Interviewer: The target is a type II toxin-antitoxin system RelE/ParE family toxin from bacteria, possibly one domain of it: MARVVRRRPQARIDLAEYAIFIARENPDAAEKFLNAAQATFQTLLAMPGMGSLCHFSNPELQGIRRWAIKGFDKYLIFYQPIDDGIEVVRIIHASRDIEKIFEAQE

The starting nanobody, numbered sequentially along the chain, is: QVQLQESGGGLVQAGGSLRLSCAASGYTGSIDATGWYRQAPGKEREFVAAILRGGSTDYADSVKGRFTISRDNAKNTVYLQMNSLKPEDTAVYYCAAIVTDGTLKMYWGQGTQVTVSS

This is the structural model for those sequences.
């Protein structure tokens, strides 16, 4: 069975927003960002436990791990292992209030 | 896998209006954002406006209040309505699409020339 990188809808929006933001300064950097995100997803797929475990108060967020996009170390992937791969929950810039962002979700 | 075709450029006098179109074909359901960028001779390509799948929009400060980005999902087309055009808006305008499902990739159109005469 092929392993998968499932992306939640908000994680797709996050990626698109950051790619647009980076492309404001440099379109080539935006392409590099997308390539780096893809490569980092594959690394996490191979080793789902390597990200640091997050400690959120919301029980629905238990088990979420974080890992930086290779070469874009302020852009954090928030993901969880699933039976057939990983699920990417969010992509969040390290400067933001991460706990507040997750509090605002549902 | 996504192809973009811009149209609607041309020559217009300062104060005039143009509407650019960015028609998408291929795997258009995979597009998460479409943006407009522009490049004047001898300058770097710069951001103009973007619209995300959910409808959120963003604009460069230099065009805010004058330009409006919108989307017609039935036609797979994104529009840039450009009002109160100034000579400094003269550039080749490019649309770009960002795909974040499956392969993460940015696609570019060929560009359309907008020339604003004083």
């Amino acid at each position: 069975m092929a392993r998968v990188v499932r992306r939640r809808p908000q994680a797709r929006i996050d990626l698109a927003e950051y790619a647009i933001f980076i492309a404001r300064e440099n379109p080539d950097a935006a392409e590099k960002f997308l390539n780096a995100a893809q490569a980092t997803f594959q690394t996490l797929l191979a080793m789902p436990g390597m990200g640091s475990l997050c400690h959120f108060s919301n029980p629905e967020l238990q088990g979420i791990r974080r890992w930086a996009i290779k070469g874009f170390d302020k852009y954090l992937i928030f993901y969880q292992p699933i039976d057939d791969g990983i699920e990417v929950v969010r992509i969040i810039h390290a400067s933001r209030d991460i706990e507040k962002i997750f509090e605002a979700q549902e | 896998q996504v192809q973009l075709q811009e149209s609607g450029g041309g020559l217009v006098q300062a104060g005039g209006s143009l509407r650019l179109s960015c028609a998408a074909s291929g795997y258009t359901g995979s597009i998460d954002a479409t943006g407009w960028y522009r490049q004047a001779p001898g300058k770097e390509r710069e951001f103009v406006a973007a619209i995300l799948r959910g409808g959120s929009t963003d604009y460069a400060d230099s065009v805010k209040g004058r330009f409006t980005i919108s989307r017609d999902n039935a036609k797979n087309t994104v529009y840039l309505q450009m009002n109160s055009l100034k000579p400094e808006d003269t550039a080749v305008y490019y649309c770009a699409a960002i795909v974040t499902d499956g392969t993460l990739k940015m696609y570019w159109g060929q560009g359309t020339q907008v020339t604003v005469s004083s």

Designer: Every structure and binding effect discussed here comes from prediction, with nothing measured.

Interviewer: The first trial makes two swaps in the nanobody, p.Asp32Leu in CDR1 and p.Gly102Asn in CDR3. Is predicted binding better or worse?

Designer: Far worse, so the starting design remains the parent sequence. Asp32 forms a salt bridge with target Arg12, which uncharged leucine gives up for contact with target Ala16. Gly102 makes a backbone hydrogen bond to target Arg7, while asparagine finds no lasting partner. Loosening the hold on both arginines may explain the drop.

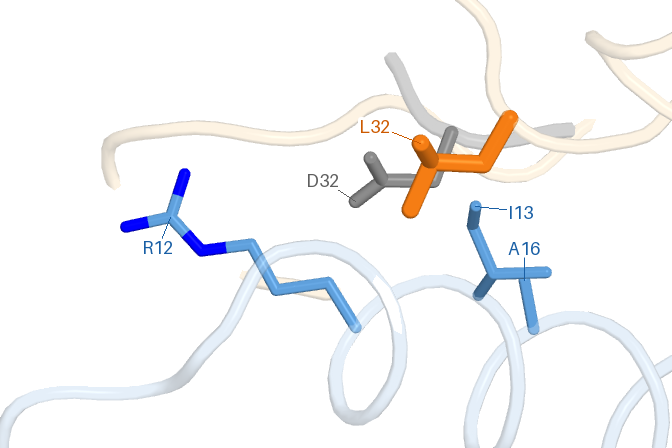
The p.Asp32Leu swap, with the old side chain gray, the new one orange, and target Arg12, Ile13 and Ala16 blue. Each close-up shows one of several predicted models, with close polar atoms joined by dashes; the description keeps to bonds found in a majority of the models.

Interviewer: Is combining p.Asp32Tyr, p.Tyr59Phe and p.Lys105Leu neutral for predicted binding?

Designer: No, it's beneficial, and this becomes the parent sequence. Tyr32 trades the salt bridge for packing across target Arg12, Ile13 and Ala16, a helical surface that plausibly suits a broad ring. In CDR2, position 59 goes from grazing target Arg24 to making a backbone hydrogen bond with it. Leu105 in CDR3, like the lysine, only brushes the target. The three contributions can't be separated.

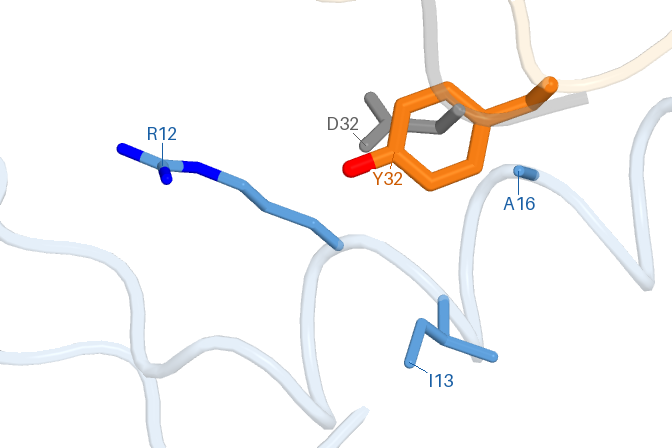
The p.Asp32Tyr swap beside target Arg12, Ile13 and Ala16.

Interviewer: True or false: p.Ala33Ile, p.Leu105Tyr and p.Met106Tyr together are expected to favor binding.

Designer: False; they strongly disfavor it, and no reliable bound arrangement emerges. In the parent sequence, Ala33 sits against target Ile20, and Met106 against target Pro27, Ala30 and Glu31. All three replacements are bulkier, so crowding is possible, though there are no new contacts to inspect.

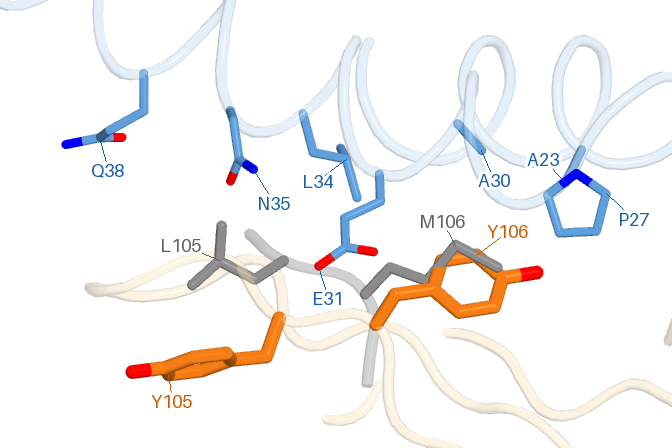
The p.Met106Tyr and p.Leu105Tyr swaps near target Pro27, Ala30, Glu31 and Leu34.

Interviewer: How would you tag the prediction for p.Ala33Asp, p.Phe59Tyr and p.Ile98Val: better, worse or tie?

Designer: Worse, by a wide margin. Asp33 still meets target Ile20 and hydrogen-bonds to the backbone of target Glu17, but it brings two negative charges together, which is probably costly. Tyr59 loses the bond to target Arg24. In CDR3, the shorter Val98 contacts target Ala16 and Ile20, where isoleucine reaches Ala19, Ile20 and Leu34.

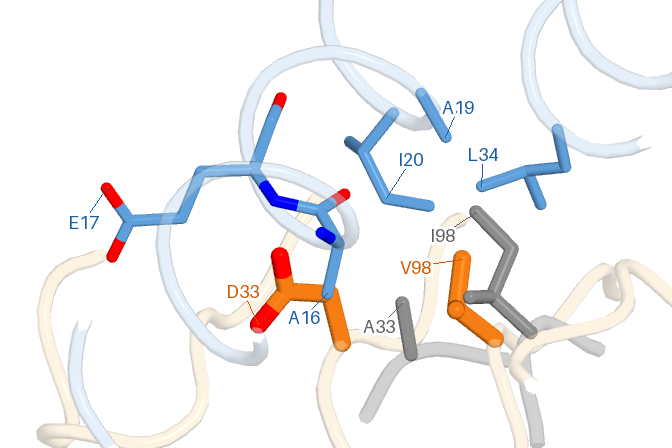
The p.Ile98Val and p.Ala33Asp swaps near target Ala16, Glu17, Ala19 and Ile20.

Interviewer: Does predicted binding rise after p.Tyr32Val and p.Asp58Leu?

Designer: No, it falls steeply, and the complex can't be modelled with confidence. Valine is much smaller than the ring covering target Arg12, Ile13 and Ala16, and leucine cannot replace the salt bridge from Asp58 in CDR2 to target Arg24. Either loss could be responsible.

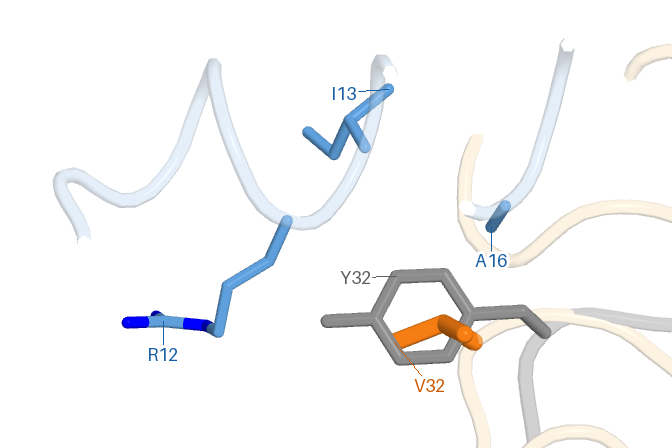
The p.Tyr32Val swap beside target Arg12, Ile13 and Ala16.

Interviewer: With p.Phe59Ile, p.Leu104Val and p.Met106Asp, should binding be better or worse than for the parent sequence?

Designer: Much worse in the prediction, with no dependable placement on the target. The swaps shorten Leu104, which lies against target Leu15, Ala16 and Leu34, and alter the residue whose backbone binds target Arg24. They also replace the nonpolar Met106 with an acid next to target Glu31, where repulsion is a reasonable suspicion.

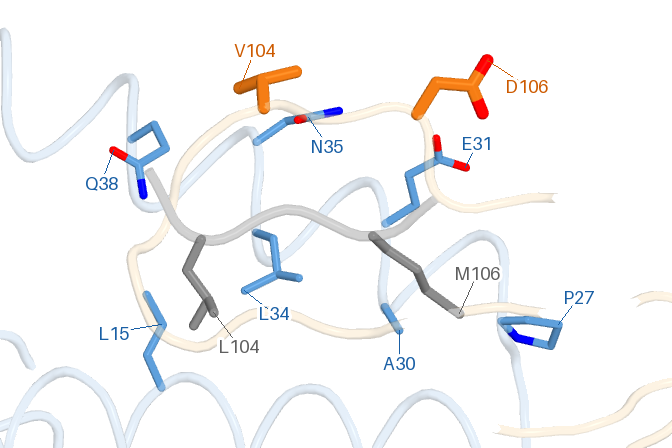
The p.Leu104Val and p.Met106Asp swaps, laid onto the parent sequence's pose, near target Leu15, Glu31 and Leu34.

Interviewer: Are p.Leu52Phe and p.Thr103Ser a neutral pair?

Designer: No, they're predicted to be highly detrimental, leaving the binding geometry uncertain. Leu52 in CDR2 rests on target Ile20, and Thr103 in CDR3 on target Gln38. One swap adds a ring and the other removes a methyl group, but those contacts don't explain so large an effect.

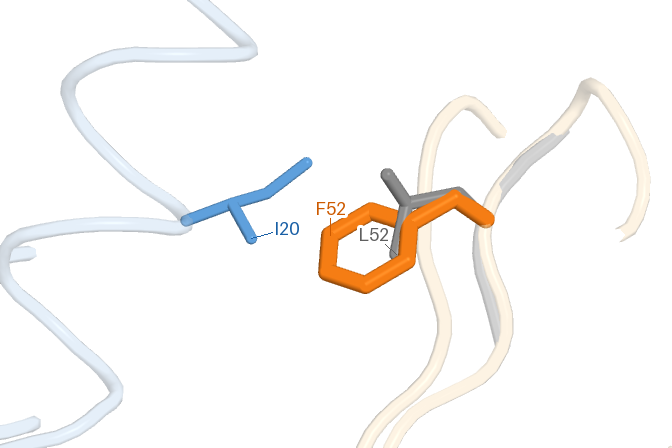
The p.Leu52Phe swap, laid onto the parent sequence's pose, beside target Ile20.

Interviewer: True or false: the prediction favors p.Leu105Thr with p.Met106His.

Designer: False; it heavily disfavors them and yields no convincing complex. Leu105 only skims target Leu34, Asn35 and Gln38, whereas Met106 lies along target Pro27, Ala30 and Glu31. A polar ring may fit there less well than a flexible, nonpolar chain, although the threonine could also contribute.

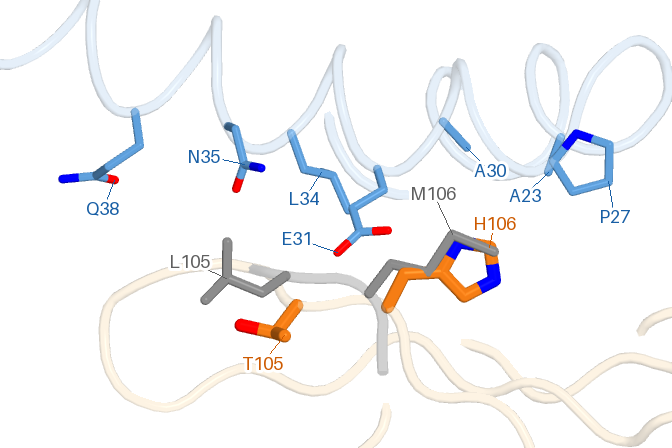
The p.Met106His and p.Leu105Thr swaps near target Pro27, Ala30, Glu31 and Leu34.

Interviewer: Better, worse or tie for p.Ala33Pro with p.Ile98Pro?

Designer: A predicted tie, so the parent sequence stays. Pro33 adds target Ala16 and Glu17 to alanine's contact with Ile20. Pro98 keeps target Ala19 and Ile20 and exchanges Leu34 for Ala16. The nanobody shifts, drawing its Tyr32 off target Ile13 and Ala16 while its Leu52 and Arg53 gain contacts. The gains and losses seem to cancel.

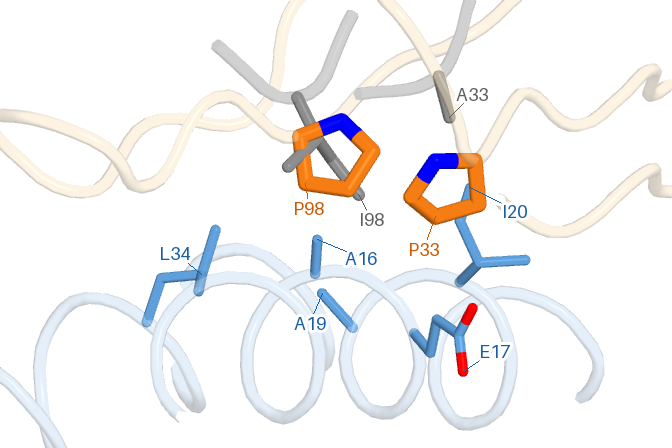
The p.Ile98Pro and p.Ala33Pro swaps near target Ala16, Glu17, Ala19 and Ile20.

Interviewer: Does binding rise with p.Tyr32Val, p.Thr103Asp and p.Leu104Phe?

Designer: No, it's computed to fall sharply. Asp103 keeps the contact with target Gln38 and adds a salt bridge to target Arg7, but Val32 retains only a glancing touch on target Ala16. Phe104 exchanges target Leu34 for Arg12, and the nanobody's Trp108 loses a hydrogen bond to target Glu31. The new charge pair apparently can't offset the losses.

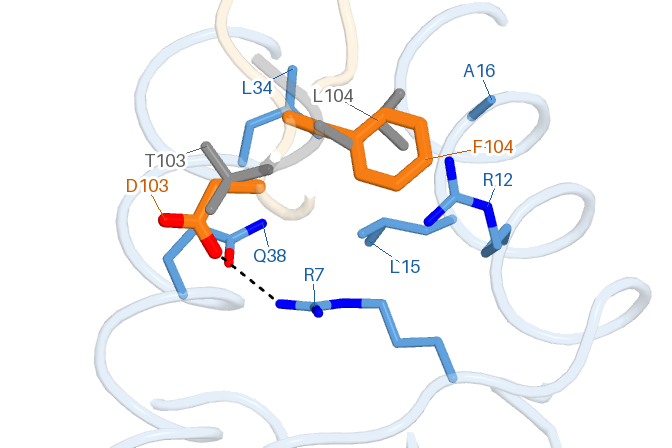
The p.Leu104Phe and p.Thr103Asp swaps near target Arg7, Arg12, Leu15, Leu34 and Gln38.

Interviewer: Would p.Gly54Asp in CDR2 with p.Val99Thr in CDR3 bind better or worse?

Designer: Better, by prediction, and both swaps enter the parent sequence. Neither old residue has a persistent target contact; afterwards Asp54 still has none, and Thr99 just grazes target Ala16. Meanwhile the nanobody's Tyr32 gains packing on target Glu17 and Ile20 and a hydrogen bond to Glu17, though some contacts elsewhere go. The benefit may be indirect, through how the loops sit.

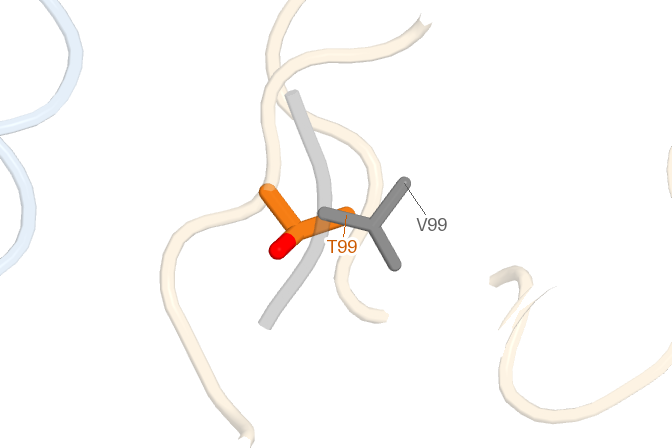
The p.Val99Thr swap, with no target residue close enough to be drawn.

Interviewer: Is p.Thr100Phe with p.Leu104Gly, both in CDR3, neutral?

Designer: No, the predicted effect is severely detrimental. Phe100 still leans on target Arg12 but loses threonine's backbone hydrogen bond to target Arg7, and the nanobody's Thr103 loses its backbone bond to target Gln38. Leu104 has no stable contact in this parent sequence, nor does glycine, whose flexibility might unsettle the loop.

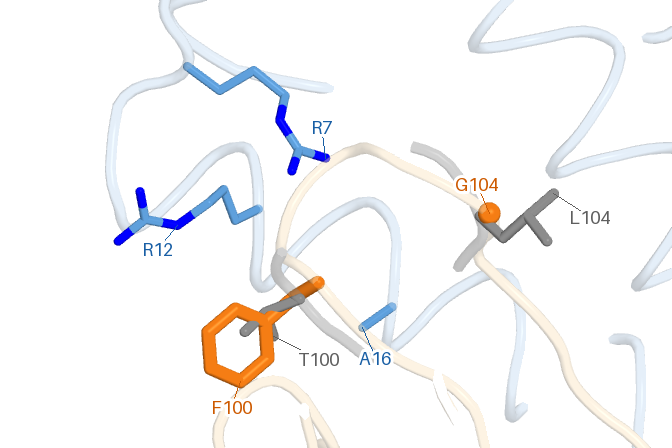
The p.Thr100Phe and p.Leu104Gly swaps near target Arg7, Arg12 and Ala16.

Interviewer: True or false: p.Thr100Trp with p.Leu105Tyr would favor binding.

Designer: False; predicted binding weakens. Trp100 spreads over target Arg7 and Arg12, but the backbone bond to Arg7 goes, as with phenylalanine. Tyr105 scarcely reaches target Leu34, whereas Leu105 now sits against both Leu34 and Gln38. Large rings at position 100 may keep the loop's backbone from its partner.

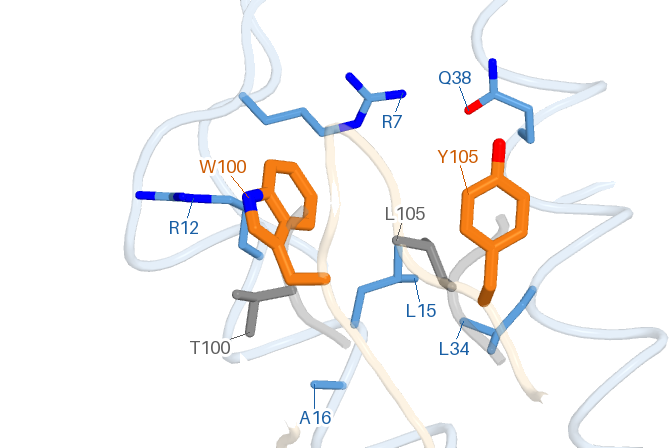
The p.Thr100Trp and p.Leu105Tyr swaps near target Arg7, Arg12, Leu34 and Gln38.

Interviewer: Which tag fits p.Leu52Phe, p.Asp58Leu and p.Leu105Ile: better, worse or tie?

Designer: Worse, and greatly so, with no trustworthy complex predicted. Leu52 only brushes target Ile20 here, and isoleucine changes the branching of the side chain against target Leu34 and Gln38. Losing Asp58's salt bridge to target Arg24 is the most obvious chemical cost, but Phe52 also appears in an earlier large drop, so the cause stays open.

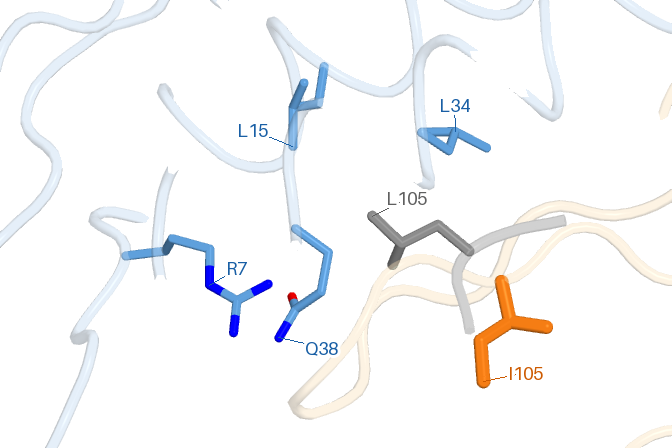
The p.Leu105Ile swap near target Leu15, Leu34 and Gln38.

Interviewer: Does computed binding rise after p.Phe59Tyr and p.Ile98Leu?

Designer: No, it falls. Tyr59 keeps the backbone bond to target Arg24, and Leu98 covers the same target Ala16, Ala19 and Ile20 as isoleucine, so their own contacts don't explain it. Elsewhere, the nanobody's Leu104 gains packing but its Tyr32 lets go of target Glu17 and Ile20, which may be the costlier change.

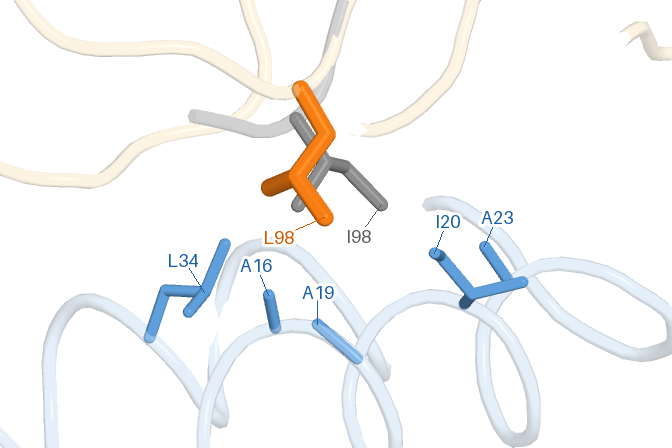
The p.Ile98Leu swap near target Ala16, Ala19 and Ile20.

Interviewer: Better or worse with p.Leu52Pro, p.Asp58Glu and p.Ile98Glu?

Designer: Far worse in predicted binding, and the nanobody has no well-defined position. Glu98 puts a charge where isoleucine meets the nonpolar target Ala16, Ala19 and Ile20, a likely mismatch. Glu58 keeps its charge but lengthens the partner of target Arg24, and Pro52 might distort CDR2.

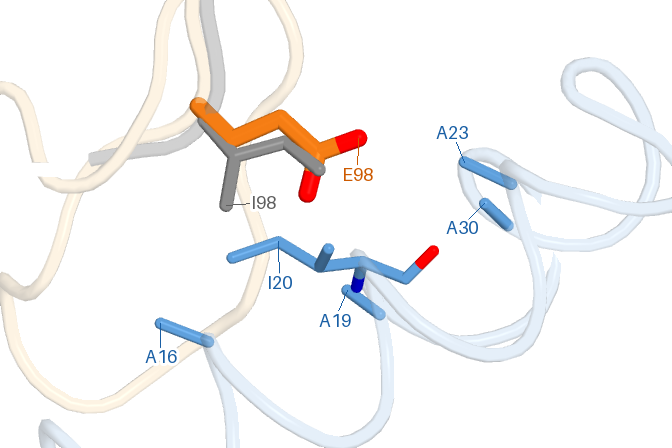
The p.Ile98Glu swap, laid onto the parent sequence's pose, near target Ala16, Ala19 and Ile20.

Interviewer: Is the set p.Tyr32Asp, p.Leu52Thr and p.Thr100Val neutral?

Designer: No, it's expected to be very detrimental. Asp32 restores the salt bridge with target Arg12 but surrenders tyrosine's contacts with Ile13, Ala16, Glu17 and Ile20. Thr52 remains marginal, and Val100 preserves the backbone bond to target Arg7. The nanobody's Arg53 and Asp54 also approach like charges, target Arg12 and Glu17 respectively. Losing the ring probably matters, though it isn't isolated.

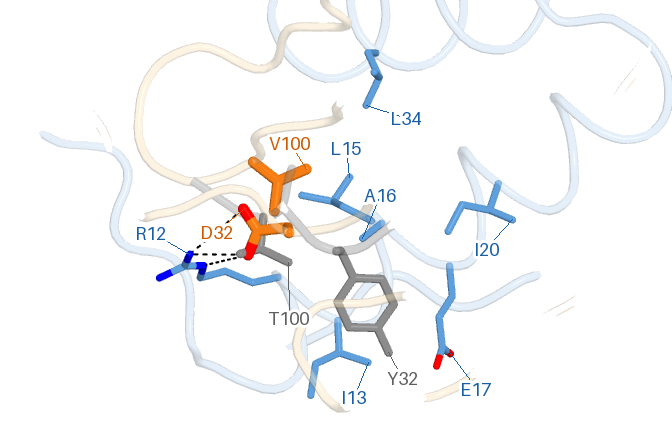
The p.Thr100Val and p.Tyr32Asp swaps near target Arg12, Ile13, Ala16, Glu17 and Ile20.

Interviewer: True or false: p.Gly102Asp with p.Thr103Leu is predicted to favor binding.

Designer: True, and this becomes the parent sequence. Gly102 hardly touches target Gln38, while Asp102 forms salt bridges with both target Arg7 and Arg12. Leu103 gives up threonine's backbone bond to Gln38, but the nanobody's Thr100 and Asp101 gain backbone bonds to target Arg12 and Arg7 respectively. An acid between two arginines is a plausible source of the gain, although leucine's share is unknown.

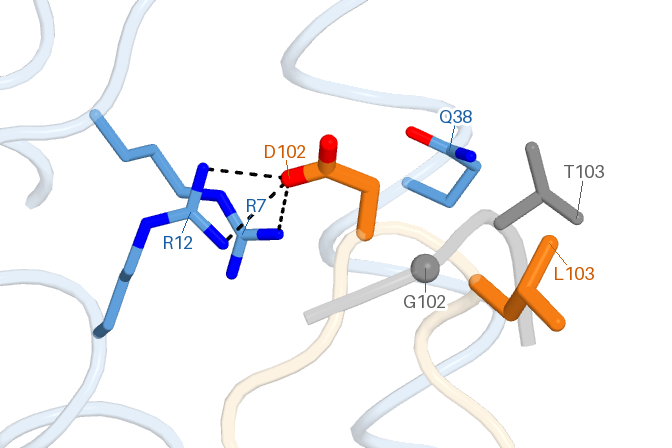
The p.Gly102Asp and p.Thr103Leu swaps near target Arg7, Arg12 and Gln38.

Interviewer: Tag the prediction for p.Tyr32Leu, p.Leu104Phe and p.Leu105Glu: better, worse or tie?

Designer: Worse, by a long way. Leu32 keeps target Ala16, Glu17 and Ile20 but loses Ile13 and the hydrogen bond to Glu17. Phe104 keeps target Gln38 and Phe41 while trading the nonpolar Leu15 for Arg7. Glu105, like leucine, only skims target Leu34. Poorer fit at 32 and 104 is a reasonable reading.

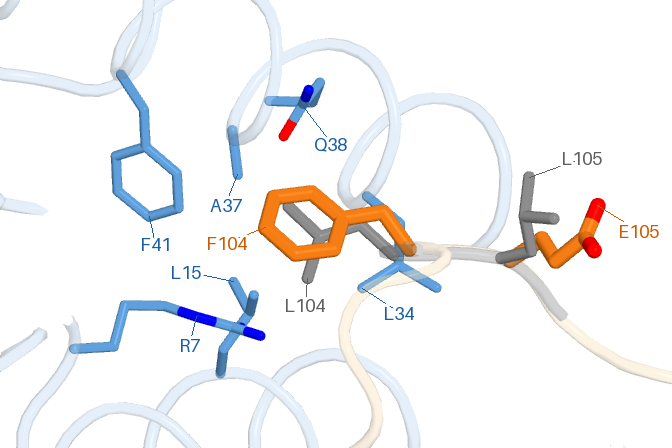
The p.Leu104Phe and p.Leu105Glu swaps near target Arg7, Leu15, Leu34, Gln38 and Phe41.

Interviewer: Which design is best overall?

Designer: The one carrying p.Asp32Tyr, p.Gly54Asp, p.Tyr59Phe, p.Val99Thr, p.Gly102Asp, p.Thr103Leu and p.Lys105Leu. It has a confidently modelled interface and is predicted to bind far better than the start: QVQLQESGGGLVQAGGSLRLSCAASGYTGSIYATGWYRQAPGKEREFVAAILRDGSTDFADSVKGRFTISRDNAKNTVYLQMNSLKPEDTAVYYCAAITTDDLLLMYWGQGTQVTVSS

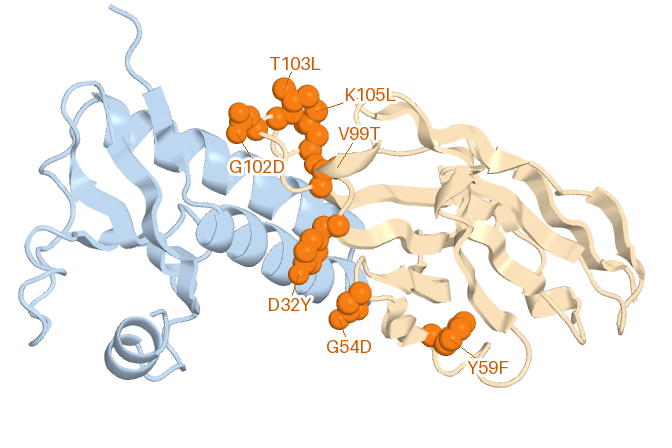
The whole final complex, with the target pale blue, the nanobody pale orange, and side chains that differ from the start as orange spheres.

Interviewer: What does this target want from a binder?

Designer: The predictions favor nonpolar packing along its helices, with acids placed to meet its arginines. On the nanobody, that means tyrosine at 32, spanning target Ile13 to Ile20 and hydrogen-bonding to Glu17. Compact nonpolar residues at 33 and 98 cover target Ile20, leucine at 104 meets target Leu15 and Phe41, and methionine at 106 lies along target Ala23, Ala30 and Glu31. Framework Tyr37, Arg45 and Trp108 gather around target Pro27.

For the arginines, the predictions favor the nanobody's Asp58 against target Arg24, supported by its Phe47 and the backbone of Phe59. Asp102 pairs with target Arg7 and Arg12, helped by backbone bonds from Thr100 and Asp101.

They disfavor designs with smaller residues at 32, acids at 33, 98 or 106, large rings at 100, or replacements for Asp58, Leu104 or Met106. Every trial combines swaps, so each of these single-position preferences remains an inference.